Side-chain replacements in a nanobody designed against ribosomal protein uL30

The target was large ribosomal subunit protein uL30 from Acidimicrobiales: MTPARSRSGASADAQAALRVTQVRSSASTKPKHRGTLRALGLRGVGRSRVLPDRPDVRGMIARVPHLVEVTEASAEELASEREKIEAVRATHRAAERRATTPGGTT

The starting nanobody, numbered sequentially along its chain, was: QVQLVETGGGLVQPGGSLKLSCAASGSHSHLNWEGWYRQAPGKQRELVATMFSNGFILSEDSVKGRFTISRDNAKNTVYLQMNSLKPEDTAVYYCNAWSSSDGDSEYWGQGTQVTVSS

A model of the two together, with the target as the first chain:
Amino acid sequence: MTPARSRSGASADAQAALRVTQVRSSASTKPKHRGTLRALGLRGVGRSRVLPDRPDVRGMIARVPHLVEVTEASAEELASEREKIEAVRATHRAAERRATTPGGTT
Amino acid sequence: QVQLVETGGGLVQPGGSLKLSCAASGSHSHLNWEGWYRQAPGKQRELVATMFSNGFILSEDSVKGRFTISRDNAKNTVYLQMNSLKPEDTAVYYCNAWSSSDGDSEYWGQGTQVTVSS
């Protein structure tokens, strides 16, 4: 068992991230708006992504202010989202390995 | 047709202040304000500050604590209060808005020059 580590709650270096939620449908929007939503990883109303608070990300979000809402997110939430993506990729690689190994007998 | 008009630019010394205004007029005056952008010579246009409908504000790192965006819905006007101006803030400043009732039309103002120099 890994002991629970008390995180310093006074960290002055906490990194901000942005939670971006699609709140309007892109079905009747211009192609550039759909492309921006795709680049943000938003694929439908109610869907959210946690993104780094960086100039290029801020610029993309600002191009679709009529389609999304933004709230603050933590660096921990950003890291967790990235870990989930990598875990899914690892699962796909493992499944691919099994498909190429004949007859896993058990 | 909507027109956005920026005012309030000018020449100011370092450390000075300016307040920019962007007023909308025309047959589709009800707009969703995006906010303020700027473009310096030889640079790409960059976001300065925007305000989302839930009140969240995104702003460029270099202007945080110095620039304040605000809105007066009754006057259909958005403002940018710029304090502690630096030579690096020299640029043409634009406001931007959208109209969903006009097929998601995007509107930009003509821009107003802000020059910070001694």

All structures and outcomes here came from computed predictions of the interface, not from measurements of binding.

Round 1 tried N54S in CDR2, which was predicted to bind more weakly than the starting design, the initial baseline. The binder's Asn54 had hydrogen-bonded to the backbone of target Val70, in a strand. Serine still touched target Glu69 but lost that bond, probably because it was too short. Asn54 stayed.

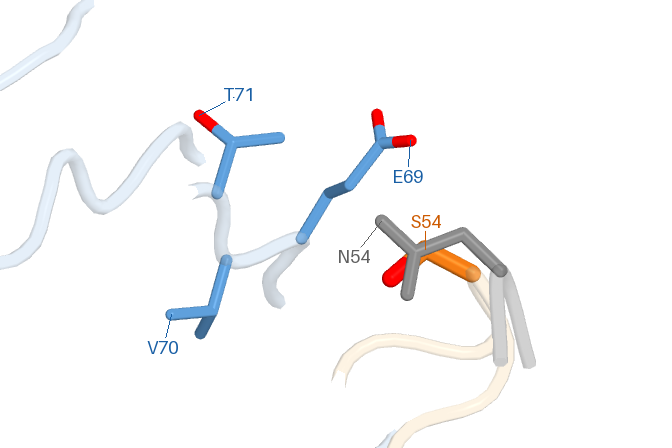
N54S near target Glu69, Val70 and Thr71, with the old side chain gray, the new one orange and target residues blue. Each close-up shows one of several predicted models, with close polar atoms joined by dashes; only those that persist from model to model count as bonds in the text.

In round 2, F52Q/S53P was predicted to bind far more weakly and was dropped. In CDR2, Phe52 had covered target Ile61, Pro65, Val68 and Val70, while Ser53 hydrogen-bonded to target Glu69. The variant could not be placed reliably, and either the lost hydrophobic ring or proline's backbone constraint could have been responsible.

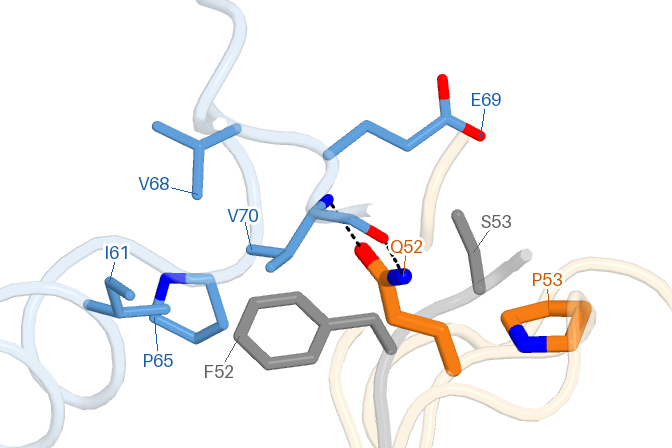
F52Q/S53P beside target Ile61, Pro65, Glu69 and Val70.

Round 3 introduced G103I in CDR3, and predicted binding tightened. Glycine had grazed target Lys30, and isoleucine only grazed target Ser25 and Leu67. The benefit may have been indirect, since the neighbouring Asp104 gained contacts with target Thr29 and Lys30. This became the baseline.

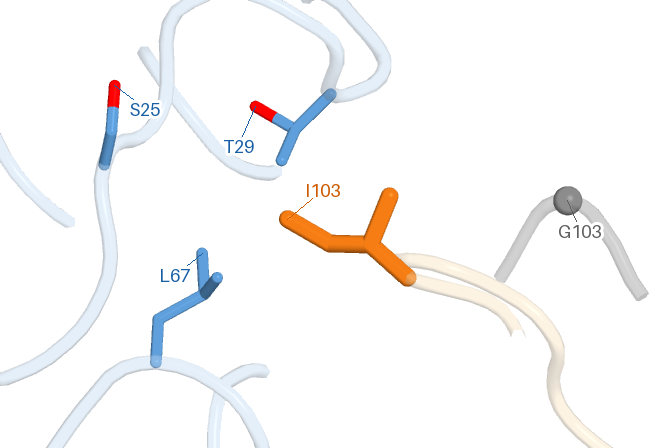
G103I near target Ser25, Thr29 and Leu67, with the old binder laid onto the new pose.

With L58I/W98F in round 4, predicted binding was essentially unchanged, and the baseline stood. In CDR2, isoleucine kept leucine's contacts with target Arg58 and Ile61 but not Leu18. In CDR3, phenylalanine kept tryptophan's contacts with target Pro65 and His66 but not His33. The retained packing apparently sufficed.

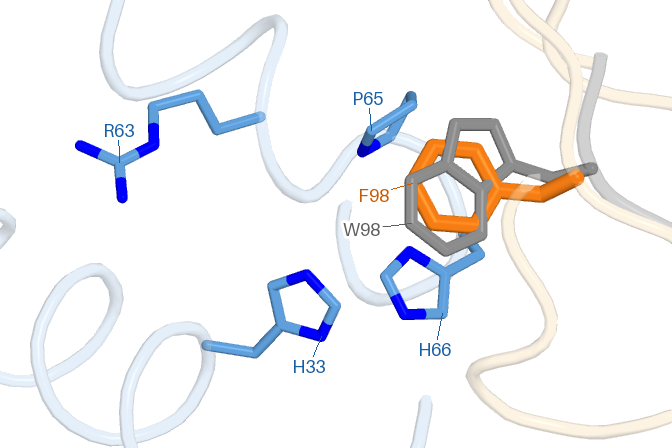
W98F among target His33, Arg63, Pro65 and His66.

Round 5 combined T50F/L58I, which was predicted to bind more tightly and became the baseline. In CDR2, Thr50 had hardly reached target Pro65, whereas phenylalanine lay against both Pro65 and Ala62, small nonpolar residues well suited to a flat ring. Binder Ile58 again lacked the target Leu18 contact, and Trp98 now reached target Arg63. The new ring was a plausible contributor, but neither replacement was tested alone.

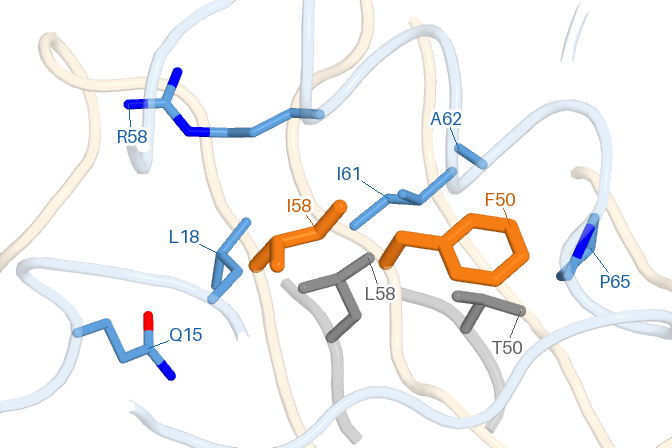
T50F/L58I near target Leu18, Arg58, Ile61, Ala62 and Pro65.

F56M/S100L, in round 6, made no clear difference to predicted binding and was not kept. In CDR2, methionine preserved Phe56's packing on target Val70, Thr71 and Glu72 but lost Leu18, which binder Ile58 picked up. In CDR3, leucine reached target Arg24, where serine had no steady contact. Gains and losses may have cancelled.

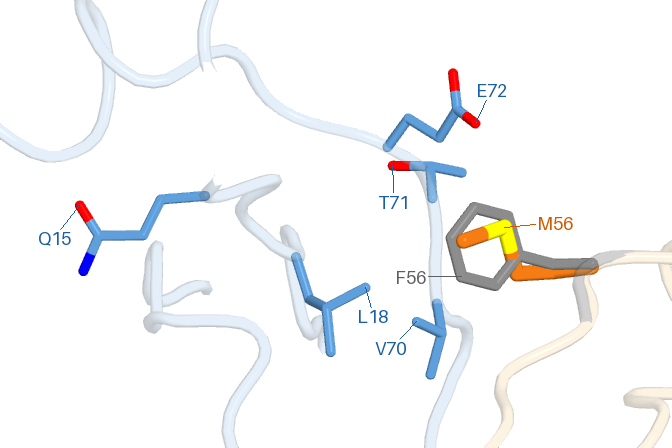
F56M beside target Leu18, Val70, Thr71 and Glu72.

Round 7 tested F52Q alone, and the prediction was much weaker binding. Glutamine touched target Glu69 and hydrogen-bonded to the Val70 backbone, but gave up the ring's packing on Ile61, Pro65 and Val70. A polar bond seemed a poor trade for covering this hydrophobic patch, so Phe52 stayed.

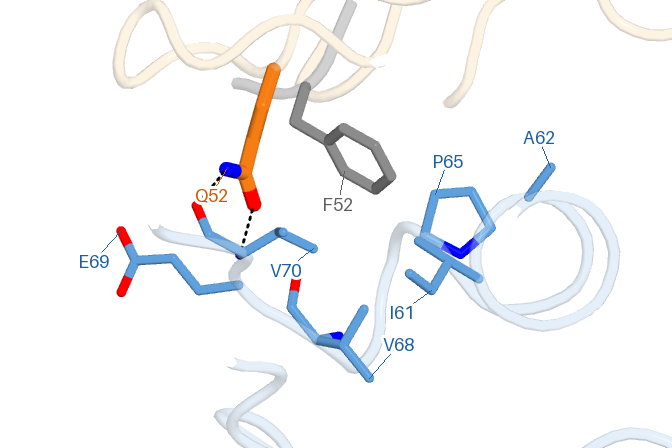
F52Q among target Ile61, Pro65, Glu69 and Val70.

In round 8, I103T was predicted to bind about as tightly as the baseline. Ile103 by now rested against target Ser28 and Thr29, while threonine only brushed Thr29, suggesting that this packing contributed little. Isoleucine was retained.

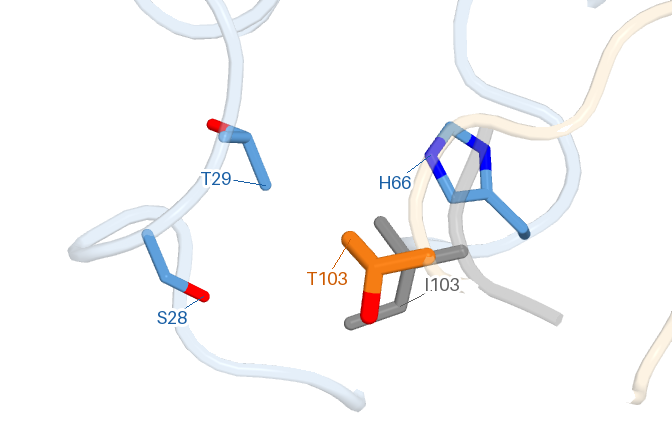
I103T near target Ser28, Thr29 and His66.

Round 9 brought F56W/I58L, predicted to bind far more weakly and set aside. Tryptophan kept target Leu18, Val70 and Thr71 but lost Glu72, while leucine touched the same residues as isoleucine. Elsewhere, binder Leu47, Phe50 and Trp98 lost contacts with the target helix at Arg58, Ala62 and Arg63. The larger ring may have disturbed the fit, though its effect was not isolated.

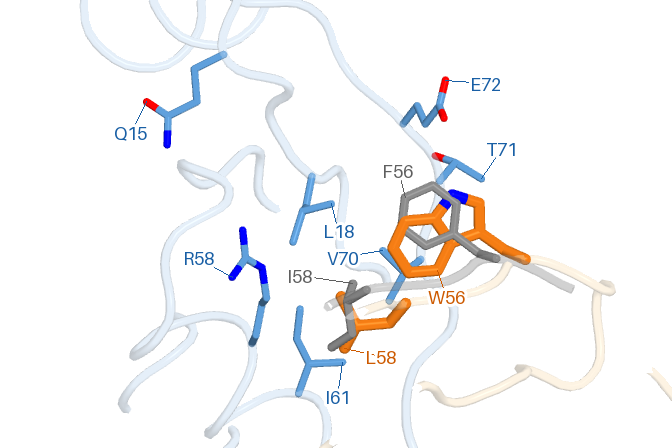
F56W/I58L against target Leu18, Arg58, Ile61, Val70 and Glu72.

D104N in round 10 left predicted binding about the same and was not adopted. In CDR3, Asp104 had hydrogen-bonded to target His33, His66 and the Lys30 backbone, whereas asparagine scarcely touched Lys30. Those bonds apparently offered little net benefit, as often happens when water competes for polar groups.

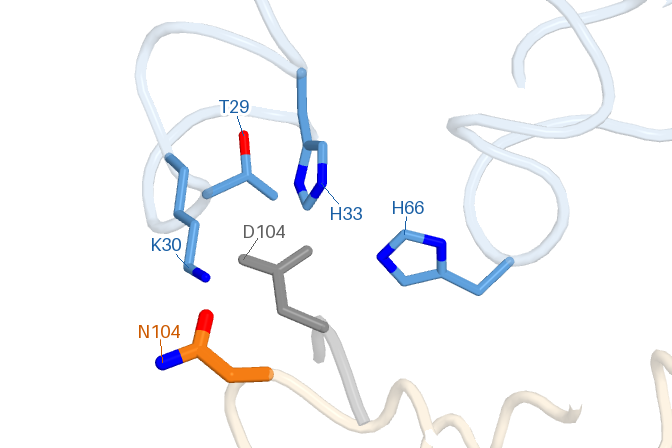
D104N near target Lys30, His33 and His66.

Round 11 paired W33A/D104G, and the variant was predicted to bind more tightly. In CDR1, alanine still touched target Pro65 but lost tryptophan's hydrogen bond to its backbone and the packing on His66. Glycine gave up Asp104's bonds, while binder Ile103 moved onto target Arg24 and His66. Smaller side chains may have let CDR3 settle differently, though neither could be credited separately. Both entered the baseline.

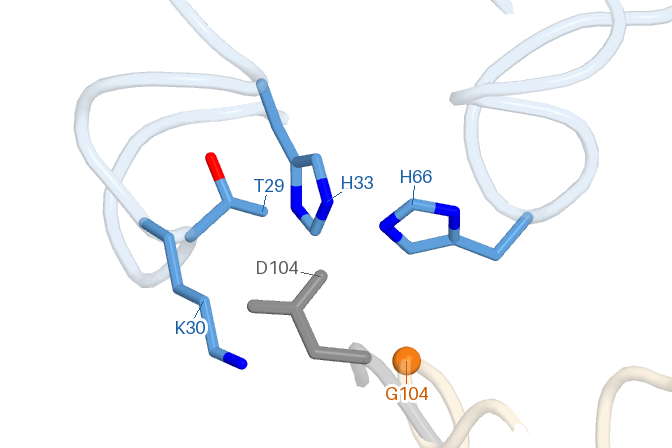
D104G near target Thr29, Lys30, His33 and His66.

Much weaker binding was predicted for F56N/I103Y in round 12, and it was discarded. Phe56 had spanned target Gln15, Leu18, Val70, Thr71 and Glu72, a surface that small, polar asparagine would struggle to cover. Tyrosine might also have crowded Ile103's place by target Arg24 and His66. No dependable pose emerged to distinguish these possibilities.

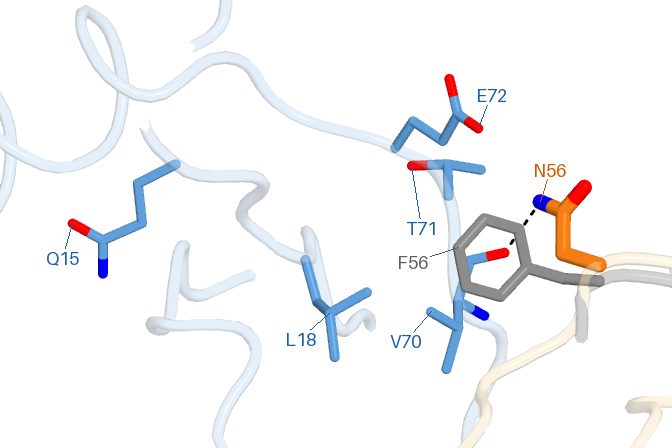
F56N beside target Gln15, Leu18, Val70 and Glu72.

Round 13 tried F50E/I103E, which was predicted to bind far more weakly and was not kept. Glutamates replaced the binder's nonpolar contacts with target Ala62 and Pro65, and with Arg24 and His66. Burying a charge against Ala62 and Pro65 would probably be costly, but the variant's pose was too uncertain to show a cause.

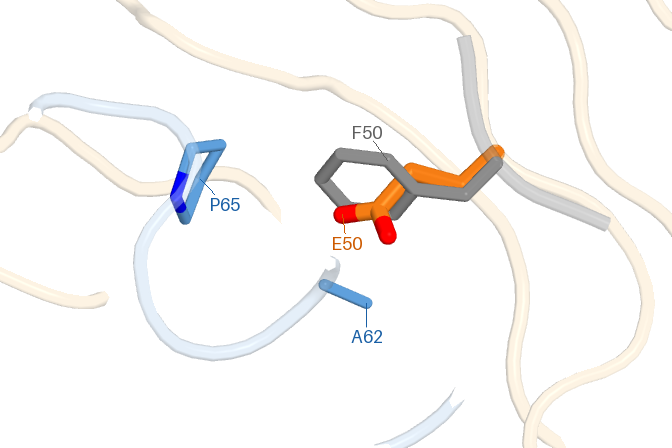
F50E near target Ala62 and Pro65, with the variant laid onto the earlier design's pose.

Round 14 applied F52Q to the updated baseline, and predicted binding was again much weaker. Glutamine hydrogen-bonded to the backbone of target Val68 and Val70 but left Ile61 and Pro65, and binder Phe50 lost target Ala62. Phe52 remained, its hydrophobic packing seemingly worth more than these bonds.

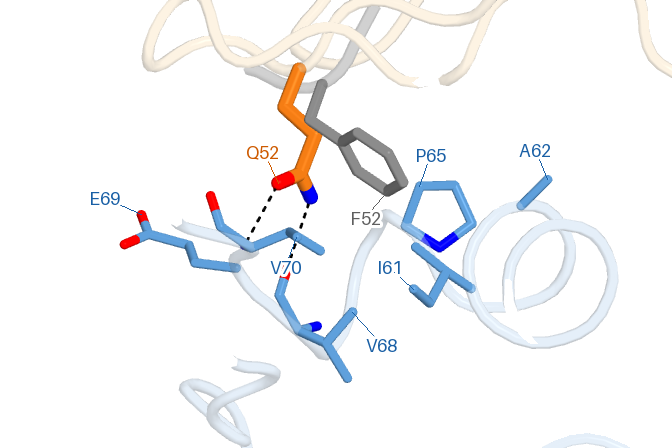
F52Q near target Ile61, Pro65, Val68 and Val70.

In round 15, F56Y/S59W was predicted to bind much like the baseline, which stood. Tyrosine kept the ring's contacts except target Gln15. Position 59 in CDR2 hydrogen-bonded to target Arg58 through its backbone both before and after, which may explain why a very different side chain was tolerated.

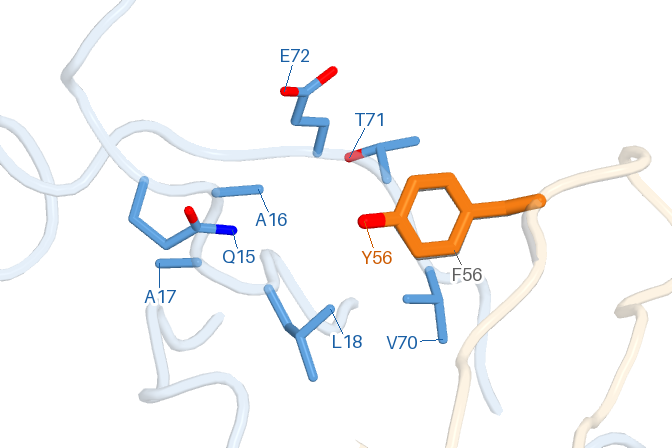
F56Y beside target Gln15, Leu18, Val70 and Glu72.

N96G/I103A, in round 16, was predicted to bind far more weakly and was dropped. In CDR3, Asn96 had hydrogen-bonded to target Arg63, and Ile103 had leaned on target Arg24 and His66. Neither smaller residue held a steady contact, and binder Trp98 also lost Arg63. Together the replacements probably loosened the loop's hold.

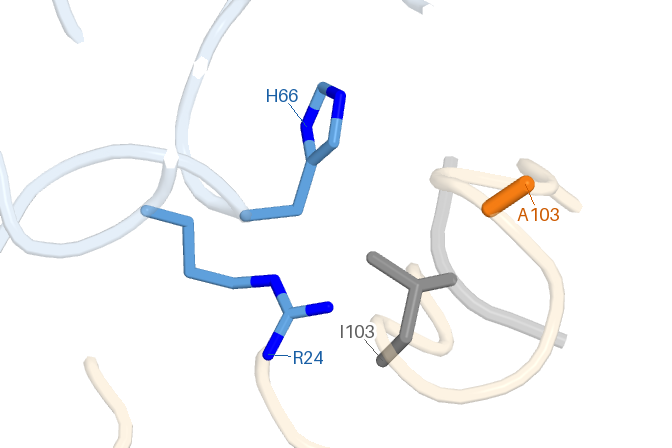
I103A near target Arg24 and His66.

Round 17 introduced F50W/G104Q, and predicted binding weakened sharply, leaving the baseline in place. Tryptophan kept target Pro65 but lost Ala62. Glutamine reached target Thr29, where glycine had only skimmed His66, but binder Ile103 lost target Arg24 and His66, and Trp98 lost Arg63. Extra bulk at either site could have spoiled the fit.

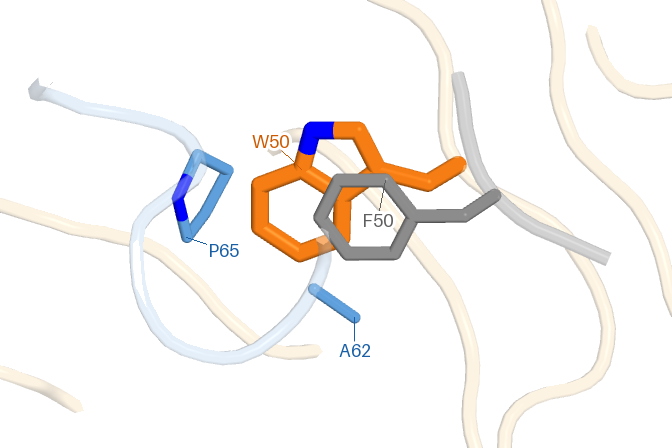
F50W against target Ala62 and Pro65.

For W98E in round 18, the prediction was far weaker binding, so tryptophan stayed. Its ring had lain across target Arg63, Pro65 and His66, whereas glutamate kept only His66 and the pose shifted. Even near an arginine, a negative charge apparently could not replace a broad aromatic face.

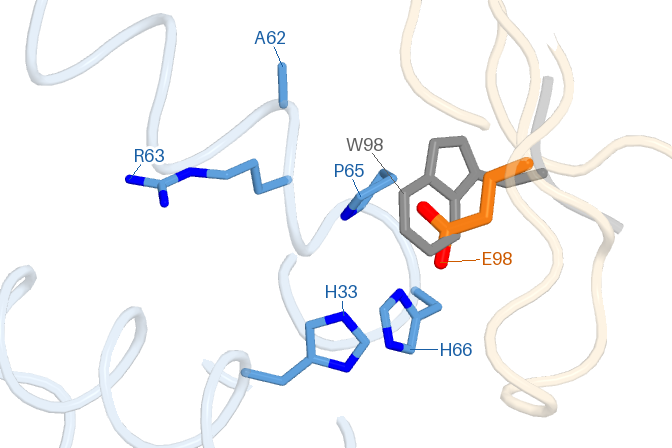
W98E among target Arg63, Pro65 and His66.

The best design was the baseline from round 11, carrying W33A/T50F/L58I/G103I/D104G. It had a confidently modelled interface and was predicted to bind far more tightly than the start.

Its sequence was: QVQLVETGGGLVQPGGSLKLSCAASGSHSHLNAEGWYRQAPGKQRELVAFMFSNGFIISEDSVKGRFTISRDNAKNTVYLQMNSLKPEDTAVYYCNAWSSSDIGSEYWGQGTQVTVSS

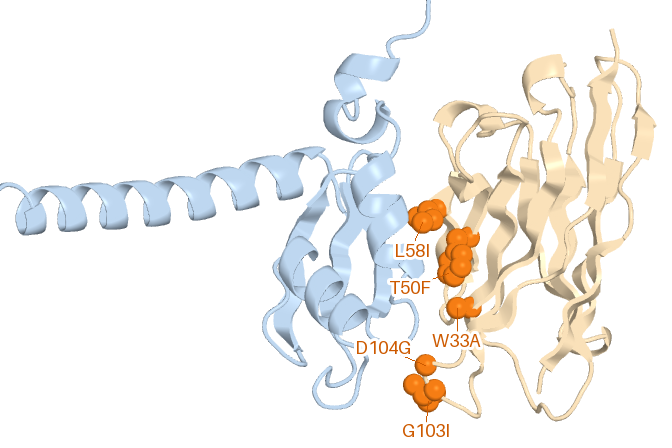
The whole final complex, with the target pale blue, the binder pale orange and side chains that differ from the start as orange spheres.

The predictions favored hydrophobic coverage of target Ile61, Ala62, Pro65 and Val70, supplied by binder Phe52 and Phe50 with Ile58 alongside. They also favored an aromatic residue at binder position 98, over target Pro65 and His66, and a phenylalanine-sized side chain at 56, over target Val70 to Glu72. Methionine and tyrosine were tolerated at 56, and phenylalanine at 98, each within a pair.

Around that core, the favored design kept Asn54 bonded to the target Val70 backbone and Ile103 against target Arg24 and His66, with small residues at binder positions 33 and 104. Binder Asn96 and Glu106 engaged target Arg63, and framework Asp61 and Lys64 formed salt bridges with target Arg58 and Asp53, though none of these was tested alone. The predictions argued most clearly against glutamine at 52 and glutamate at 98, and against shortening Asn54 to serine. On paired evidence only, they also discouraged tryptophan or polar replacements for the rings at 50 and 56, and stripping the side chains from 96 and 103.